Target, a bacterial DUF2188 domain-containing protein: MANYHVTQKKGQDGWNVQKEGGKKASAVASTQKQAEQLAKQFSSNNGGGEVRIHRPNGGPIRDSDTVKPGNDPKSIKDTKY

Starting nanobody, numbered sequentially along its chain: QVQLQESGGGLVQPGGSLRLSCSASGSISSFDYLGWYRQALGKQRELVANIDSDGGTAYIDSVKGRFTISRDNAKNMVYLQMNSLKPEDTAVYFCNAERQLSKTRYTIENYWGQGTQVTVSS

Co-folded model of the target and the binder:
Amino acid sequence: MANYHVTQKKGQDGWNVQKEGGKKASAVASTQKQAEQLAKQFSSNNGGGEVRIHRPNGGPIRDSDTVKPGNDPKSIKDTKY
Amino acid sequence: QVQLQESGGGLVQPGGSLRLSCSASGSISSFDYLGWYRQALGKQRELVANIDSDGGTAYIDSVKGRFTISRDNAKNMVYLQMNSLKPEDTAVYFCNAERQLSKTRYTIENYWGQGTQVTVSS
């Protein structure tokens, strides 16, 4: 179970993708939309869970999306050509 | 069906720069996300950076401020400018194109390149 938060620190333009319980952001995106996509990808690749979206500027959680586990982590052996 | 081919990898000293290129055999404008991933020896492949169709970018924390992803839809190219390279950046770098088929279920269609080796050593 891997829950991620999509946050924007007060006074910052960027959006953080942070694993729940983690000390550092896993990624930083220029938009909320892109941070959400990455949070869903990270959650899917780590057993699925909730992607919890916060209001801007250090605000509280406003939404939560359930992400199912992925069985296909992005690997060099993927042959989708 | 799209084929991706990376180029620009090589051996570089710490603090150096490299520019990776990814050539697509078809239009990249239809993909929701284009990105660069890397895989170091003995590790799982990890995201480095991606860029969406609106130009929004994301970077993992360890490369933020040093790497820049960009795209050229007219040339069907994706680039990764890598500055201030460190030994921990040593990896095979892969280009990726993703089309999302369902937002609710996170169902995606992925295309991958063959990879290009980047080695940062003193």

All structures and binding effects here are computed predictions, not measurements, and may be mistaken.

## Mutant 1

For Ile51 to His and Gly56 to Asn, predicted affinity is sharply down. Both sit in the binder's CDR2, where Ile51 only grazes target Gln34 and the Gly56 backbone hydrogen-bonds to it. The mutant has no reliable docked arrangement. Glycine may allow a close approach that asparagine obstructs, but either swap could be responsible.

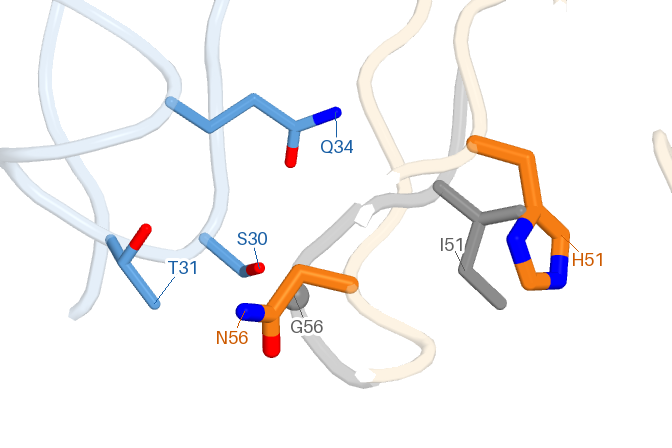
Gly56 to Asn and Ile51 to His near target Ser30, Thr31 and Gln34, with old side chains gray, new ones orange and target residues blue. These views use one predicted model apiece and draw its polar contacts as dashes; the description keeps to bonds found in a majority of the models.

## Mutant 2

With Ile51 to Val and Asp52 to Ala in place, predicted binding is stronger than for the starting sequence. Position 51 still grazes target Gln34. Asp52 packs against that glutamine, whereas alanine only brushes it, and binder Ala58 loses its packing on target Leu38. Fewer contacts do not explain a gain, though removing a charge that is costly to shield from water might. This mutant becomes the parent sequence.

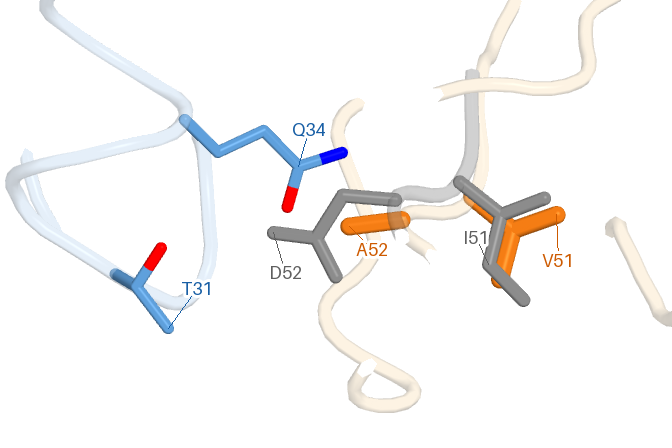
Asp52 to Ala and Ile51 to Val beside target Thr31 and Gln34.

## Mutant 3

Think of Gly56 to Tyr with Ile108 to Lys as a large downgrade to predicted binding. The model cannot place this mutant with confidence. Ile108, in CDR3, has no steady contact to lose, so suspicion falls on putting a bulky ring where the Gly56 backbone meets target Gln34.

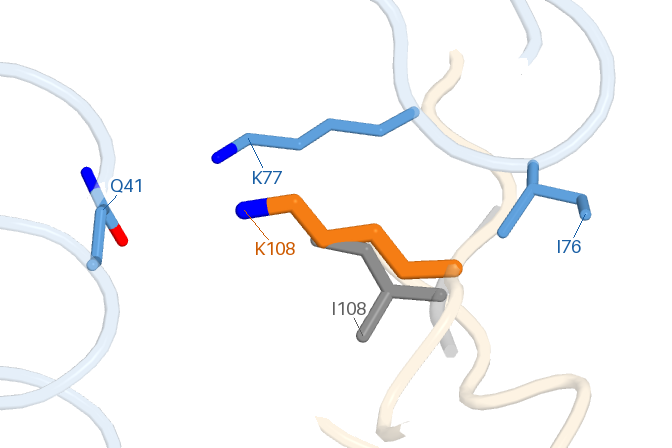
Ile108 to Lys, laid onto the earlier design's pose, near target Gln41, Ile76 and Lys77.

## Mutant 4

For Val51 to Pro and Tyr59 to Asp, predicted affinity falls steeply. Val51 hardly touches target Gln34, while Tyr59 pairs backbone to backbone with Val28 on a target strand. No convincing complex forms. Proline lacks a backbone NH and aspartate is a poor strand former, so either could distort this part of CDR2.

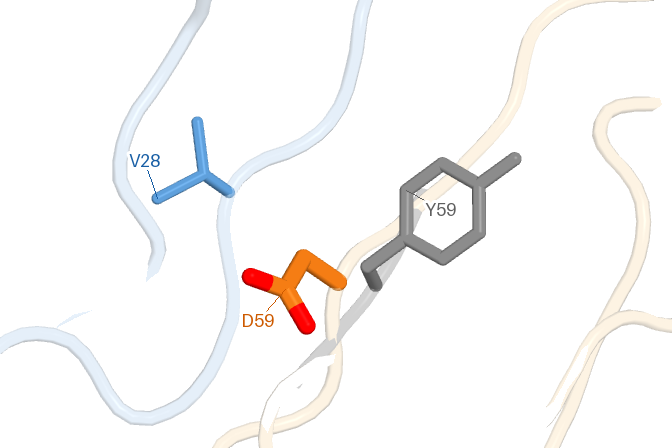
Tyr59 to Asp next to target Val28.

## Mutant 5

With Ala58 to Phe, Ile108 to Ser and Glu109 to Gly in place, predicted binding is far weaker than for the parent sequence. The mutant finds no dependable pose. Ala58 nestles against target Ala29 and Gln34, where a phenyl ring may not fit. The CDR3 residues have no steady target contacts, though changing them could loosen the loop.

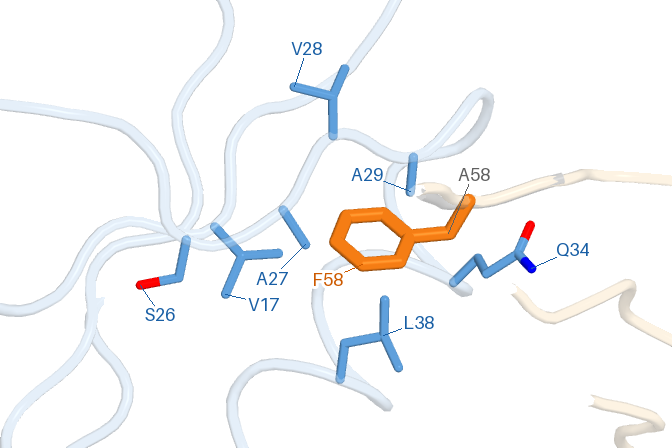
Ala58 to Phe, laid onto the earlier design's pose, among target Val28, Ala29, Gln34 and Leu38.

## Mutant 6

Think of Asn50 to Tyr with Glu109 to Arg as a major setback for predicted binding. Asn50, in CDR2, hydrogen-bonds to Gln34 and Gln37 on the target helix, while Glu109 makes no lasting contact. The mutant cannot be docked reliably, plausibly because tyrosine is too large to reproduce the short amide's bonds. The charge reversal may also contribute.

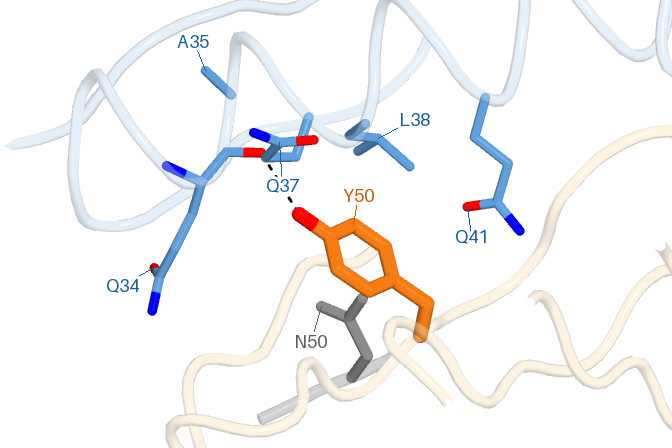
Asn50 to Tyr facing target Gln34, Gln37, Leu38 and Gln41.

## Mutant 7

For Ala52 to Asp and Thr107 to Ile, predicted affinity is down. Alanine grazes target Gln34, and the restored aspartate only brushes Thr31 and Gln34, with no salt bridge to offset its charge. Position 107 stays clear of the target either way. Together with mutant 2, this suggests alanine suits position 52 better, although neither comparison isolates it.

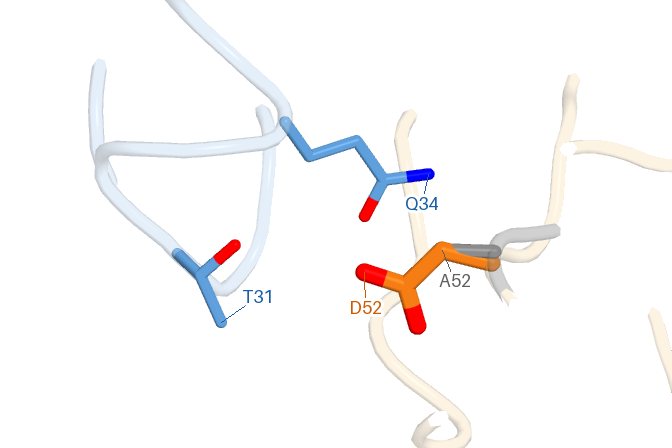
Ala52 to Asp near target Thr31 and Gln34.

## Mutant 8

With Gly56 to Met and Glu98 to Leu in place, predicted binding is much weaker than for the parent sequence. No trustworthy pose emerges. Leucine cannot make the hydrogen bond from Glu98, in CDR3, to target Gln37. Methionine again adds a side chain where the Gly56 backbone meets target Gln34, and even a flexible one may be too much.

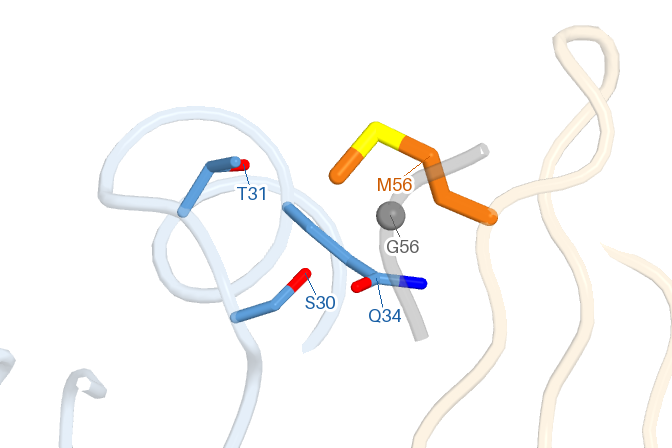
Gly56 to Met beside target Ser30, Thr31 and Gln34.

## Mutant 9

Think of Glu98 to His, Tyr106 to Asp and Ile108 to Tyr as a large downgrade to predicted binding. Position 98 trades its hydrogen bond to target Gln37 for a light touch on Gln41. Tyr106 packs on target Lys40 and Ser44, whereas aspartate merely grazes Lys68. Position 108 remains out of contact.

The binder shifts, bringing its Ala58 against target Leu38 and its Trp112 against target Pro73. These gains apparently cannot make up for the lost ring packing and hydrogen bond.

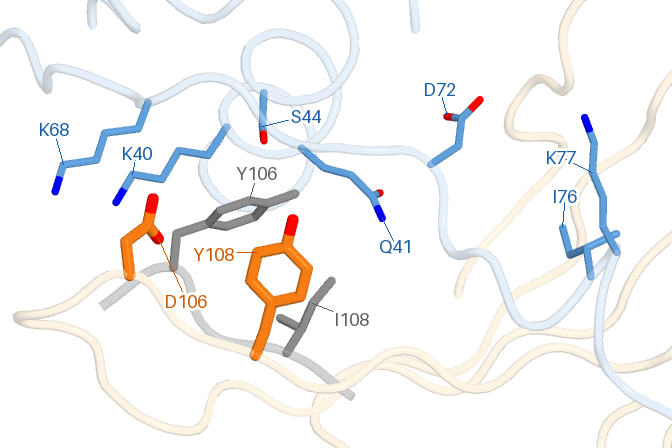
Ile108 to Tyr and Tyr106 to Asp, with target Lys40, Gln41, Ser44, Lys68 and Ile76.

## Mutant 10

For Tyr59 to Phe and Ile108 to Thr, predicted affinity is up. Phenylalanine keeps the backbone pairing with target Val28, which needs no side-chain hydroxyl. Neither residue at 108 contacts the target steadily, and binder Asp61 loses a salt bridge to target Lys24. The contacts do not account for the gain. Both swaps carry forward into the parent sequence.

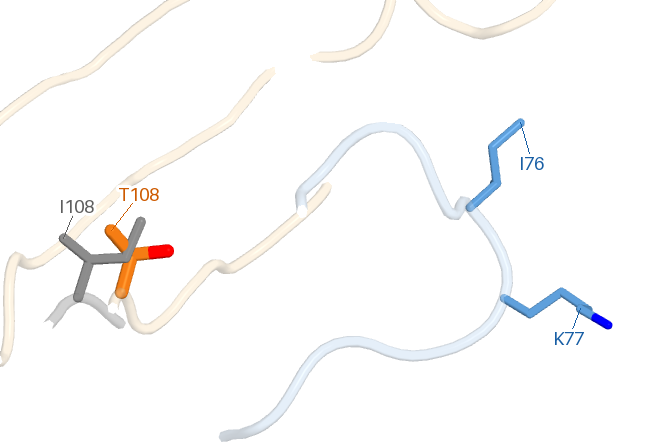
Ile108 to Thr near target Ile76 and Lys77.

## Mutant 11

With Ala52 to Ser, Glu98 to Asp and Tyr106 to Gln in place, predicted binding is weaker than for the parent sequence. Serine grazes target Gln34 just as alanine does. Position 98 exchanges a hydrogen bond to target Gln37 for a salt bridge to Lys74.

The clearest loss is at 106. Tyrosine packs on target Lys40, Gln41 and Ser44 and hydrogen-bonds to Gln41, while glutamine only skims Thr66 and Lys68. The ring's broad surface probably matters more than the new salt bridge.

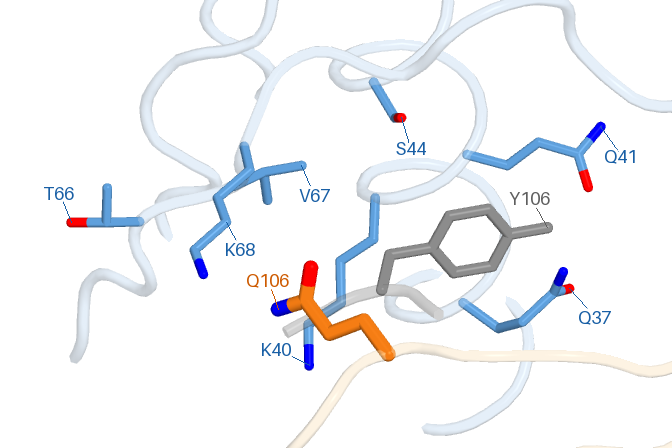
Tyr106 to Gln among target Lys40, Gln41, Ser44, Thr66 and Lys68.

## Mutant 12

Think of Phe59 to Tyr with Arg105 to His as neutral for predicted binding. Either ring at 59 supports the backbone pairing with target Val28. Arg105, in CDR3, sits near the like-charged target Lys68, and histidine removes that proximity without making a contact of its own. Both effects may be small, or they may cancel. The parent sequence stays as it is.

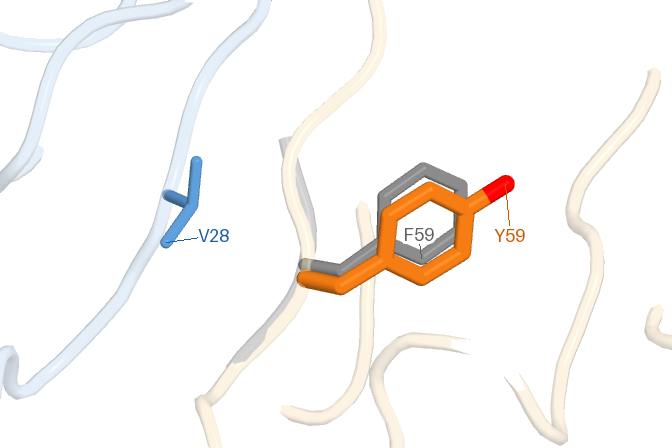
Phe59 to Tyr next to target Val28.

## Mutant 13

For Gly56 to Leu and Thr57 to Ser, predicted affinity drops heavily. In the parent sequence, both backbones hydrogen-bond to target Gln34, and Thr57 also bonds to Ser30. The mutant has no credible pose. Serine could in principle keep those bonds, so leucine is the likelier cause, consistent with the other replacements of Gly56.

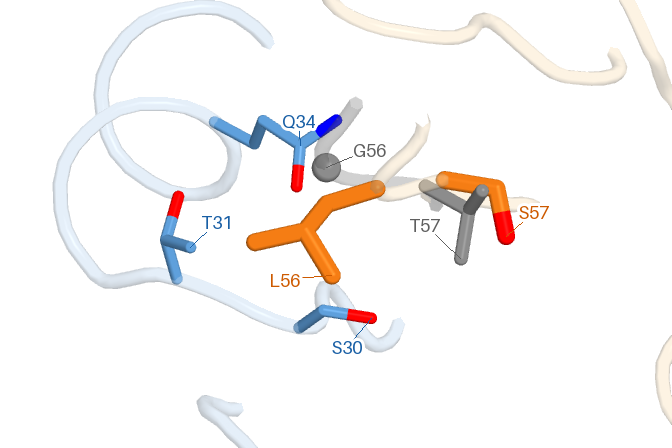
Thr57 to Ser and Gly56 to Leu beside target Ser30, Thr31 and Gln34.

## Mutant 14

With Val51 to Thr, Phe59 to Asp and Asn110 to Tyr in place, predicted binding is far weaker than for the parent sequence. The model settles on no firm placement. Val51 and Asn110 only brush target Gln34 and Pro73, respectively, while Phe59 pairs with Val28. Aspartate may undermine that pairing, but as in mutant 4, position 51 also loses its branched hydrocarbon side chain.

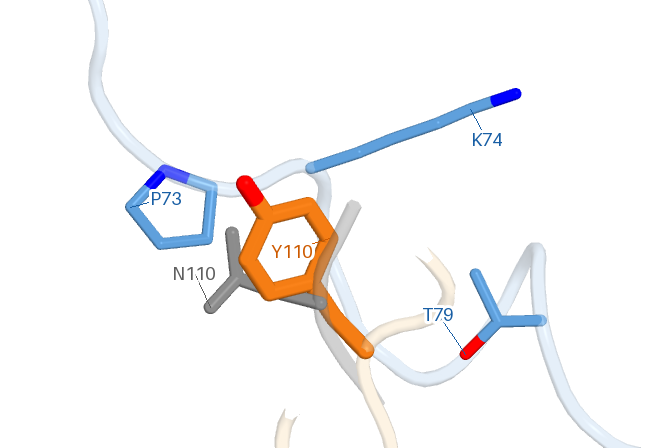
Asn110 to Tyr near target Pro73, Lys74 and Thr79.

## Mutant 15

Think of Tyr33 to Leu, Tyr106 to Asp and Tyr111 to Ser as a large downgrade to predicted binding. Tyr33, in CDR1, lies against target Gln34 and Gln37, but leucine scarcely reaches Gln34. Asp106 gives up all of tyrosine's contacts around target Lys40, Gln41 and Ser44. Position 111 has no steady contact before or after.

The pose moves and binder Asn96 gains a hydrogen bond to target Lys74, seemingly poor compensation for losing both rings from the helix.

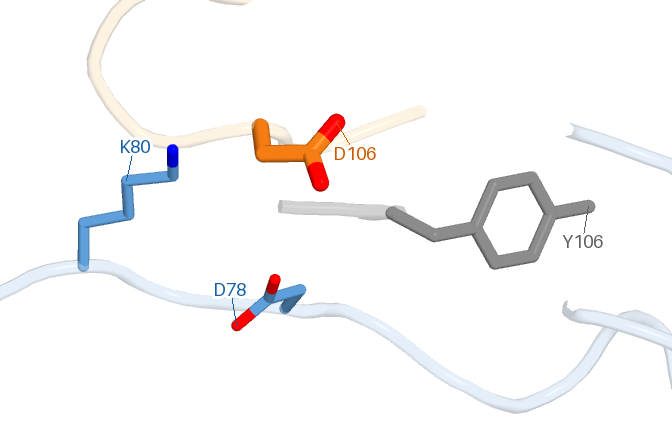
Tyr106 to Asp, with the old binder laid onto the new pose and target Asp78 and Lys80 drawn.

## Mutant 16

For Gln100 to Ile, Thr104 to Arg and Arg105 to Gly, predicted affinity rises. All three lie in CDR3. Gln100 only grazes target Gln37, whereas isoleucine packs against it. Thr104 has no steady contact, but arginine forms a salt bridge with target Asp65 and a backbone hydrogen bond to Lys40. Gly105 removes the positive charge near target Lys68 and bonds through its backbone to Gln37.

Binder Glu98 loses its bond to target Gln37, and Tyr106 leaves target Ser44. Better charge matching and closer packing plausibly outweigh those losses, though no single swap can be credited. This mutant becomes the parent sequence.

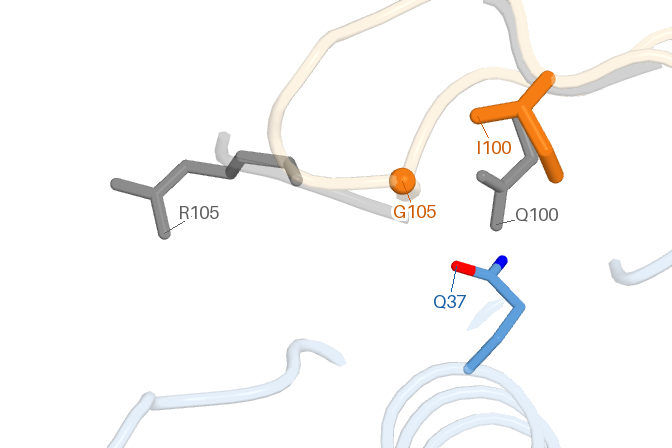
Arg105 to Gly and Gln100 to Ile around target Gln37, with the old binder laid onto the new pose.

## Mutant 17

With Ser53 to Arg and Glu98 to Met in place, predicted binding is about the same as for the parent sequence. Position 53, in CDR2, stays off the target. Glu98 now has a salt bridge to target Lys74, which methionine trades for faint contact with Gln37 and Gln41.

Binder Tyr106 gains a backbone hydrogen bond to target Gln41 and packing on Lys68, while framework Tyr37 loses its bond to target Gln41. These changes may balance, so the salt bridge looks dispensable. Neither swap is kept.

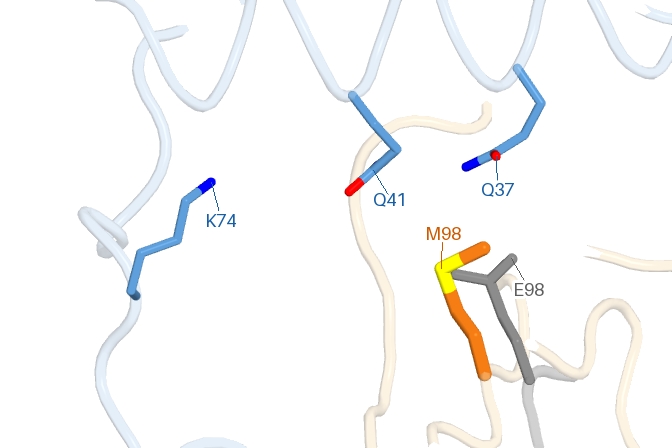
Glu98 to Met among target Gln37, Gln41 and Lys74.

## Mutant 18

Think of Phe59 to Tyr, Glu98 to Arg and Thr108 to Ser as a downgrade to predicted binding. Tyr59 keeps the pairing with target Val28, but binder Asp61 loses its backbone bond to target Ser26. Position 108 goes from grazing target Gln37 to grazing Asp72. Arg98 packs on target Gln41 instead of forming a salt bridge with Lys74. Since neutral methionine is tolerated in mutant 17, a positive charge near that lysine may be the problem.

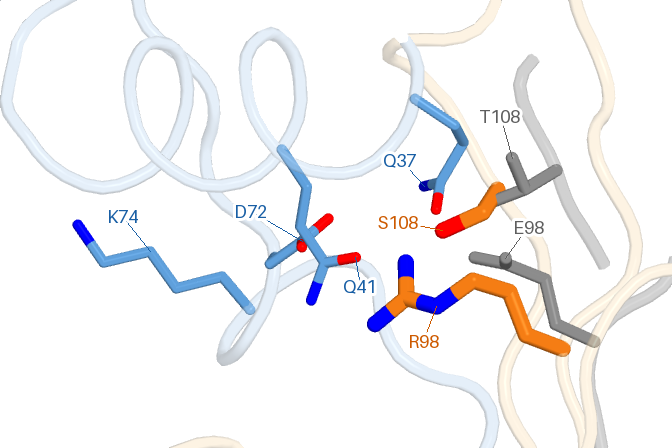
Glu98 to Arg and Thr108 to Ser, with target Gln37, Gln41, Asp72 and Lys74.

## What the predictions favor

The best design overall is mutant 16: QVQLQESGGGLVQPGGSLRLSCSASGSISSFDYLGWYRQALGKQRELVANVASDGGTAFIDSVKGRFTISRDNAKNMVYLQMNSLKPEDTAVYFCNAERILSKRGYTTENYWGQGTQVTVSS

It carries Ile51 to Val, Asp52 to Ala, Tyr59 to Phe, Gln100 to Ile, Thr104 to Arg, Arg105 to Gly and Ile108 to Thr. Its predicted binding is far better than the starting nanobody's, with moderate confidence in the modelled interface.

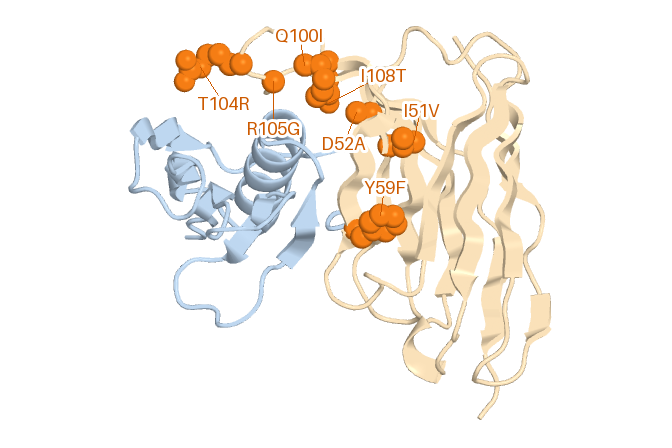
The final complex, with the target pale blue, the binder pale orange and side chains that differ from the start as orange spheres.

The predictions favor a CDR2 that lies close against the target, with the backbones of Gly56, Thr57 and Phe59, plus nearby Asp61, bonding to target Gln34, Ser30, Val28 and Ser26. The better designs have a short amide at binder position 50, valine at 51, glycine at 56, alanine at 52 and 58, and an aromatic ring at 59.

Along the target helix, they favor packing by binder Tyr33, Ile100 and Tyr106, with Gly105 bonding to target Gln37 and a positive side chain at 104 reaching target Asp65. The unchanged framework also contributes: Leu47 covers target Leu38 and Phe42, while Tyr37, Arg45 and Trp112 gather around target Lys74. Binder position 98 appears to accept glutamate or methionine.

The swaps to avoid are added bulk at 50, 56 or 58, aspartate at 52 or 59, loss of the ring at 33 or 106, and probably arginine at 98. Every mutant combines swaps, so these preferences are inferences, best supported by the repeated results at Gly56 and Tyr106.